Client: The site I care about has a lone tryptophan, in a loop beside a helical stretch rich in aspartates. The target is a Pseudomonas Rap1a immunity protein domain-containing protein, and the binder is an antibody Fv.

Target: MKPKILLAFVLVACCWGESAMAKGSQLLQQCQETLLIFDGGTSKHPADAARCLGTINGTVDGLDIANSFYSDQVKKDLPPVICWPDEAVTKDQSVRIIVKYLREHPEKLHMGNSLLITLALVSAFPCGKG

Starting binder: VH: QVQLQESGPGLVKPSETLSLTCTVSGFSVNSRWHHWVRQAPGKGLEWLGVILLFRTTFYNTPFTSRLTISVDTSKNQFSLKLSSVTAADTAVYYCARAKGFIIDHWGQGTLVTVSS VL: EIVLTQSPDFQSVTPKEKVTITCRASQSIDDKLHWYQQKPDQSPKLLIKHASILESGIPSRFSGSGSGTDFTLTINSLEAEDAATYYCQQYDFFPWTFGQGTKLEIK

Predicted starting complex, target first:
Amino acid sequence: MKPKILLAFVLVACCWGESAMAKGSQLLQQCQETLLIFDGGTSKHPADAARCLGTINGTVDGLDIANSFYSDQVKKDLPPVICWPDEAVTKDQSVRIIVKYLREHPEKLHMGNSLLITLALVSAFPCGKG
Amino acid sequence: QVQLQESGPGLVKPSETLSLTCTVSGFSVNSRWHHWVRQAPGKGLEWLGVILLFRTTFYNTPFTSRLTISVDTSKNQFSLKLSSVTAADTAVYYCARAKGFIIDHWGQGTLVTVSS
Amino acid sequence: EIVLTQSPDFQSVTPKEKVTITCRASQSIDDKLHWYQQKPDQSPKLLIKHASILESGIPSRFSGSGSGTDFTLTINSLEAEDAATYYCQQYDFFPWTFGQGTKLEIK
């Protein structure tokens, strides 16, 4: 049939080590570096600060893209996973919410980064009654 | 009520950077996808690019090396920078808002002329 | 890149007539097409989403149909304020693209 799977496996393999080994404790450490910069200081680990932002940005936009695909498929505005308020939520605020969640949940720090980011933001900005 | 308003210089010299800002009101700039679309005089609409809630960007292919879209949350604004402009970049520039894949609101547009 | 070709480029029309504008995609885009209206010296306005769903606040004389490569915008009983340029737009693939436009004038 169509042999097109090699490129996909290469791309997965290139990212596998980072994603497979990344945990909430590592995310917490990385995002604490981001907060040092946001608080006007200097990070000794600027690559970690960038990874924090990249992981958060990718998770949130990925969820929103997925919701947009399913909403288009069913021809309806499906509720989003995260219900952002009408007031502007800054990147600074989002990182602080996630760091707070991680600090409050040491029993979850073994879990994957995207799941923890999602749990933190859904907890802060739930959809529906609440 | 939802509003988008473009601002910036109407005249830009060749080889310089075109810089526009879109100020949004009635919603958070972080709650929607934001597009830039342009229209050369007497011509059709040309999609330039989009920025998502947390800053993922997609740019139209001819612009990938010279276009930057960015967001300033504190001012409730997003911006366009287009470097190395020529007369071919003369157009009305529209900022726009989308919910998912649907552009539902447009700014009024601003004419930018690229001329010596 | 997906090219959208509209027909006609221009049409002079009489009020109360039924107007049909077509949009043809260079490859299948399923139903991932929107229609916009742009009146002179104004920004575009969304009319039809997902090929056939009328946007809230748009008069019911507008309708859209089609899927795959062939799409149609219909204005049933044209009114004077419908004089404008109409664009189709596909959102199936980046980059998003617009048709070249169809200009409707009265008479």

Consultant: Every structure and outcome here is computed rather than measured. HC and LC mark the binder's heavy and light chains, numbered sequentially rather than by an antibody scheme. Residues without a chain label are the target's.

Client: How is binding affected by HC F54→S, in CDR-H2?

Consultant: Negatively, the predictions say. The phenylalanine lies against I56, N57, V60, W84 and S94. Serine hydrogen-bonds to D61 and still touches N57, but leaves the rest, so lost hydrophobic contact is the likely cost.

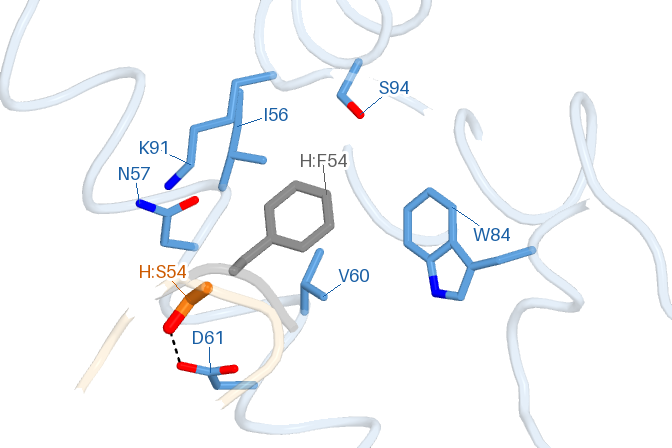
HC F54→S near I56, V60 and W84, with the old side chain gray, the new one orange and target residues blue. Dashes in these pictures mark polar contacts in a single prediction; some don't hold up in repeat predictions, and the text doesn't count them.

Client: Does HC S28→M + LC I53→V raise binding?

Consultant: It doesn't; predicted binding is flat. In CDR-H1, methionine rests on A88, which serine only grazes, while in CDR-L2, valine gives up most of isoleucine's contact with K75. Neither edit is kept.

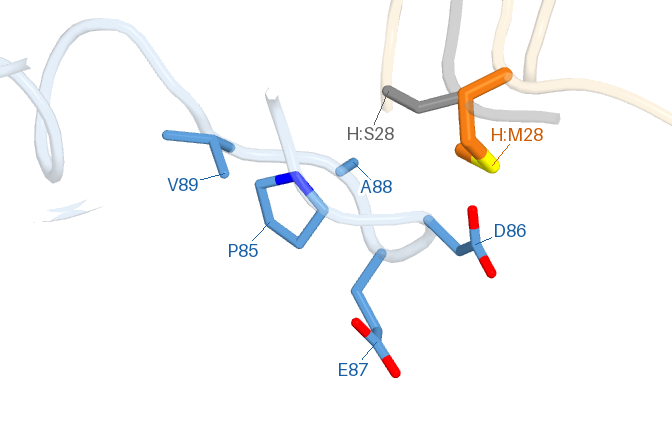
HC S28→M beside the target's P85 to V89.

Client: Does LC I53→T compromise binding relative to the start?

Consultant: No, it's predicted to match it. Threonine makes no lasting contact, so isoleucine's hold on K75 seems to matter little. The start remains the best design so far.

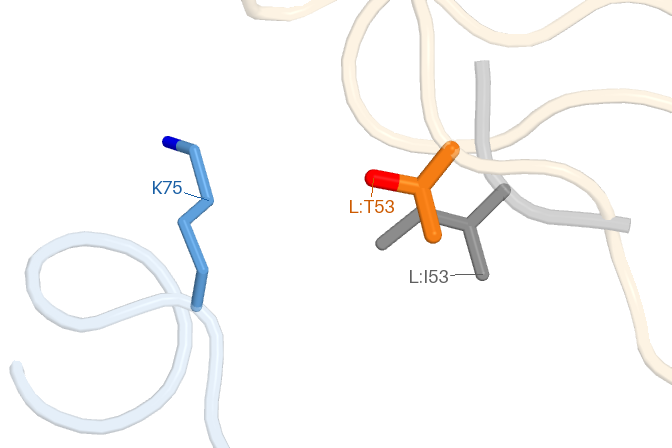
LC I53→T with the target's K75.

Client: Does HC S28→A favour or disfavour binding?

Consultant: It favours predicted binding and is carried forward. Serine only skims the loop from P85 to A88, whereas alanine sits against A88 and forms a backbone-to-backbone hydrogen bond with D86. A small nonpolar side chain may let the loops settle together.

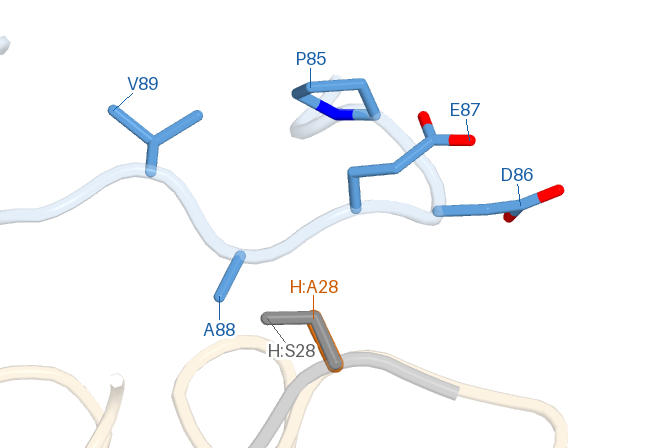
HC S28→A with the target loop containing D86 and A88.

Client: Suppose HC G100→Q + LC H50→D were introduced. What would happen?

Consultant: Binding is expected to weaken sharply. Beforehand, the CDR-H3 glycine brushes S68, and the CDR-L2 histidine hydrogen-bonds to D72 and touches K75. The variant can't be placed reliably on the target. Aspartate may repel D72, or glutamine may lack room, but their effects can't be separated.

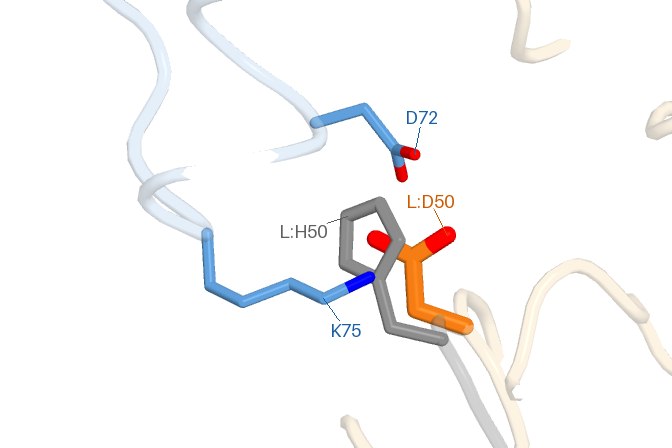
LC H50→D with the target's D72 and K75.

Client: How does HC F54→L + HC R55→G affect binding?

Consultant: Negatively, as modelled. Leucine keeps N57 and V60 but loses I56, W84, K91 and S94. Glycine exchanges arginine's contact with K91 for a backbone hydrogen bond to D61. Given the serine variant, I suspect the missing ring, though this pair alone can't establish that.

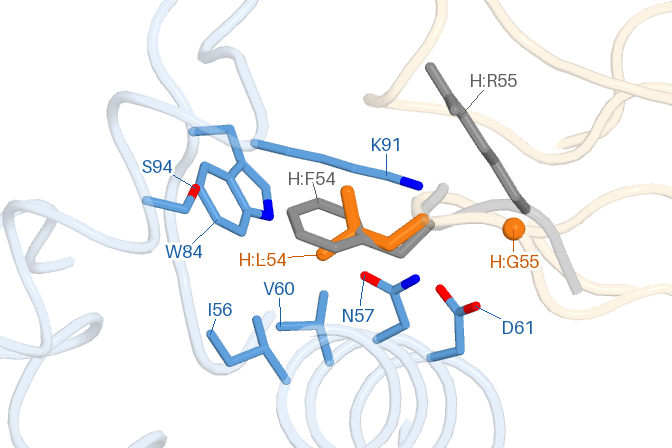
HC F54→L + HC R55→G among the target's V60, D61, W84 and K91.

Client: Tell me whether HC L52→F raises binding.

Consultant: It doesn't; it lowers predicted binding. Both side chains meet D61 and I65 from CDR-H2, but elsewhere HC T56 fits less closely against D61, as does HC K99 against D77. The extra bulk may nudge the interface out of place.

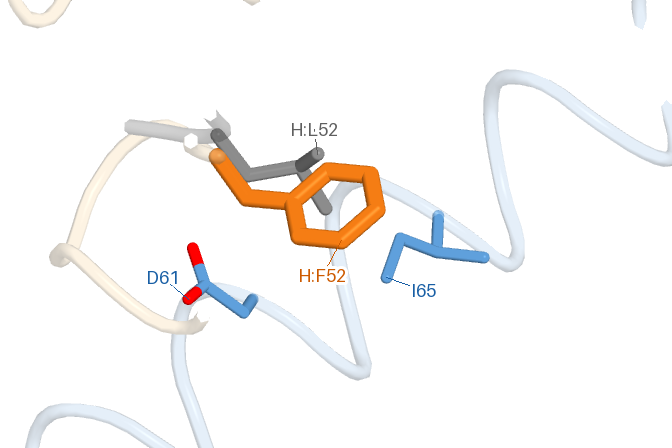
HC L52→F beside the target's D61 and I65.

Client: Does HC K99→D compromise binding relative to the best design so far?

Consultant: Yes, it's predicted to. The CDR-H3 lysine forms a salt bridge with D77. Aspartate puts two negative charges together, presumably turning attraction into repulsion.

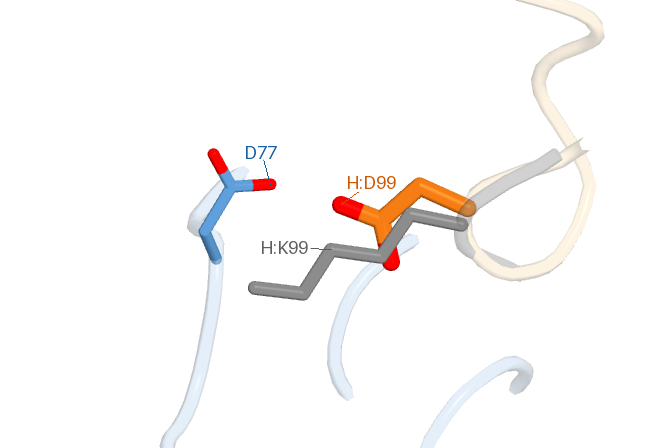
HC K99→D with the target's D77.

Client: Is HC A28→R + HC F101→V favourable or unfavourable?

Consultant: It strongly disfavours predicted binding. Arginine loses alanine's hydrogen bond to D86 and its contact with A88. In CDR-H3, valine still reaches S68, F69 and D72, as phenylalanine does. Hydrogen bonds from HC N30 to V89 and HC L53 to D61 also go, suggesting a wider shift that either edit could cause.

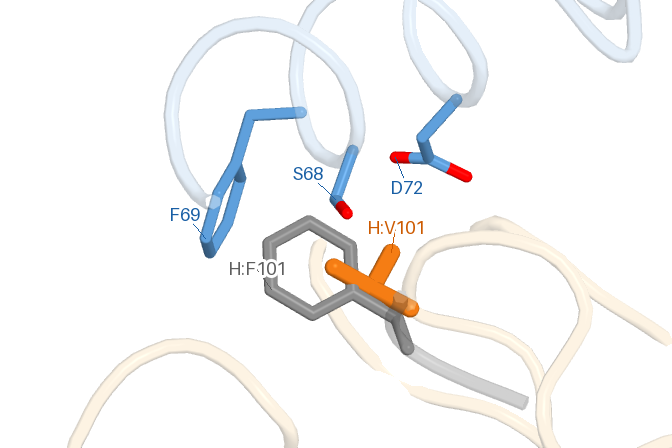
HC F101→V beside the target's S68, F69 and D72.

Client: What would happen with LC D92→L + LC P95→Q?

Consultant: Binding is expected to improve, and both edits are kept. Neither CDR-L3 position holds a steady contact before or after, but nearby LC F94 now nestles against I65 and F69. LC D31 also escapes the like charge of D72, though LC H50 loses its hydrogen bond there. The loop probably rearranges, and neither edit can take sole credit.

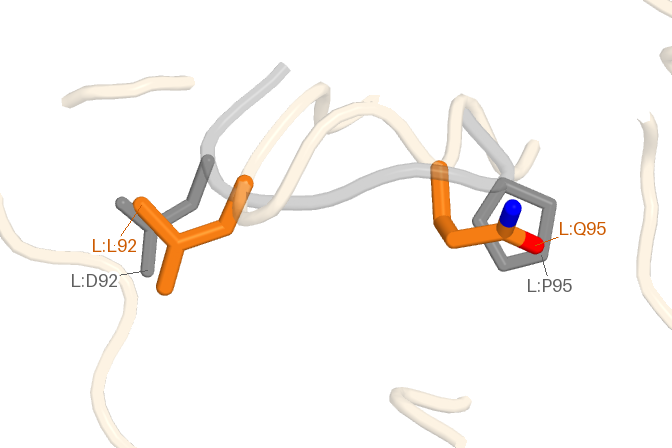
LC D92→L + LC P95→Q, with no target residue near enough to draw.

Client: How is binding affected by HC K99→H?

Consultant: It isn't, really, in the predictions. Histidine stays against D77 and replaces the salt bridge with a hydrogen bond, which apparently serves about as well. The lysine stays.

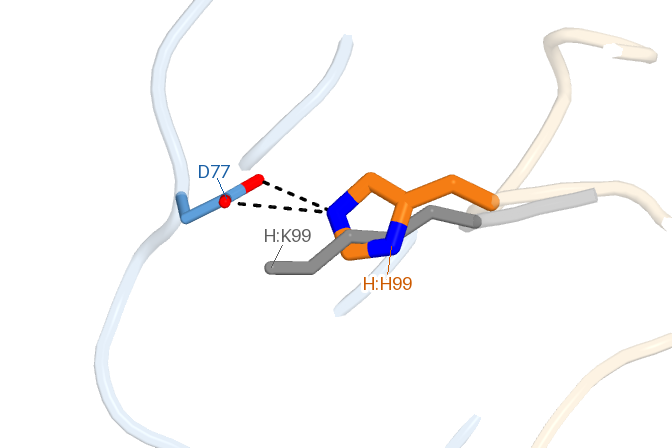
HC K99→H with the target's D77.

Client: Does HC L53→F + HC F54→I raise binding?

Consultant: It doesn't; computed binding falls steeply. The new ring at HC 53 touches I65 as well as D64, but leucine's backbone hydrogen bond to D61 is gone. Isoleucine abandons the patch around W84 and merely grazes K91. A ring next door seems no substitute, although either edit may contribute.

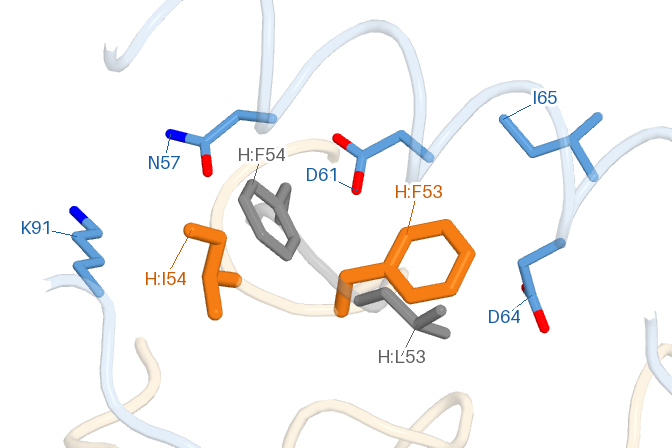
HC L53→F + HC F54→I near D61, D64, I65 and K91, with the old binder laid onto the new pose.

Client: Does HC F101→I compromise binding?

Consultant: Yes, the prediction is weaker. Phenylalanine spans S68, F69 and D72, while isoleucine retains only F69. A broad, flat ring probably covers this helix surface better than a branched side chain.

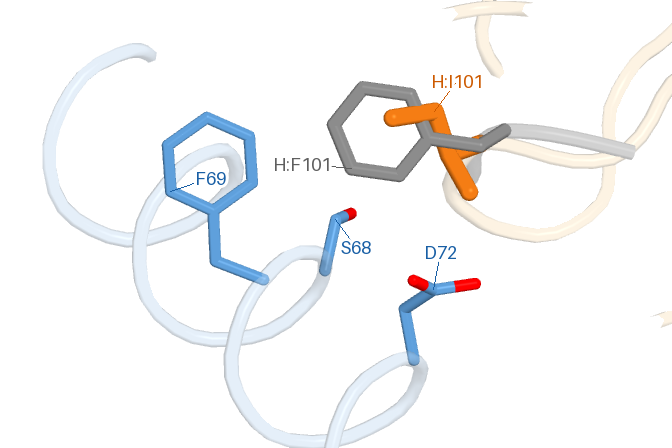
HC F101→I beside the target's S68, F69 and D72.

Client: Comment on whether HC R55→G alone favours or disfavours binding.

Consultant: It favours modelled binding and is kept. Arginine lies against K91, positive beside positive. Glycine removes that likely repulsion and hydrogen-bonds to D61 through its backbone. This points to HC F54→L as the liability in their earlier pairing.

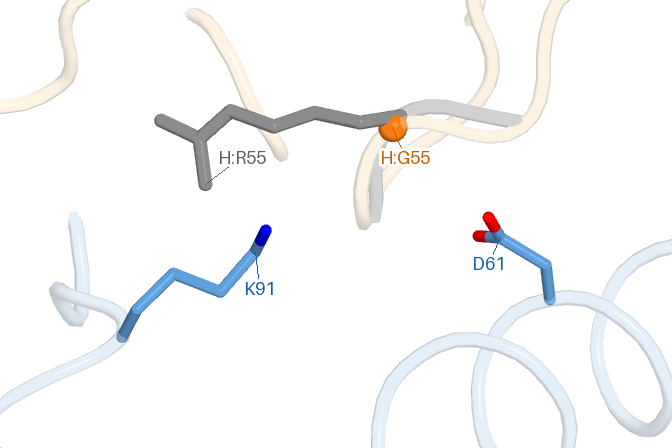
HC R55→G with the target's D61 and K91.

Client: Which design comes out best overall?

Consultant: The one carrying HC S28→A + HC R55→G + LC D92→L + LC P95→Q. It's predicted to bind far better than the start, with a confidently modelled interface.

Final binder: VH: QVQLQESGPGLVKPSETLSLTCTVSGFAVNSRWHHWVRQAPGKGLEWLGVILLFGTTFYNTPFTSRLTISVDTSKNQFSLKLSSVTAADTAVYYCARAKGFIIDHWGQGTLVTVSS VL: EIVLTQSPDFQSVTPKEKVTITCRASQSIDDKLHWYQQKPDQSPKLLIKHASILESGIPSRFSGSGSGTDFTLTINSLEAEDAATYYCQQYLFFQWTFGQGTKLEIK

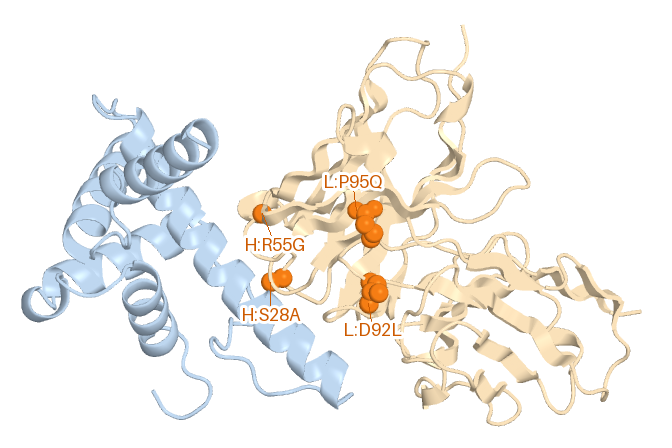
The final complex, with the target pale blue, the binder pale orange and side chains that differ from the start as orange spheres.

Client: So what does this target want from a binder?

Consultant: The predictions favour two aromatic anchors: HC F54 against I56, V60 and W84, and HC F101 across S68, F69 and D72. They also prefer leucine to phenylalanine at HC 52, a small alanine at HC 28 beside A88, and a CDR-L3 that brings LC F94 onto I65 and F69.

The target's aspartates call for hydrogen-bond donors or positive charges. In the final model, D61 takes the CDR-H2 backbone and HC T56, D64 takes HC W33, and D72 takes LC K32 and LC Y91, though no variant tests those side chains. D77 accepts lysine or histidine at HC 99.

The predictions argue against shrinking either anchor and against pairing like charges: avoid an acid facing D77, probably one facing D72 too, and choose glycine over arginine at HC 55, beside K91.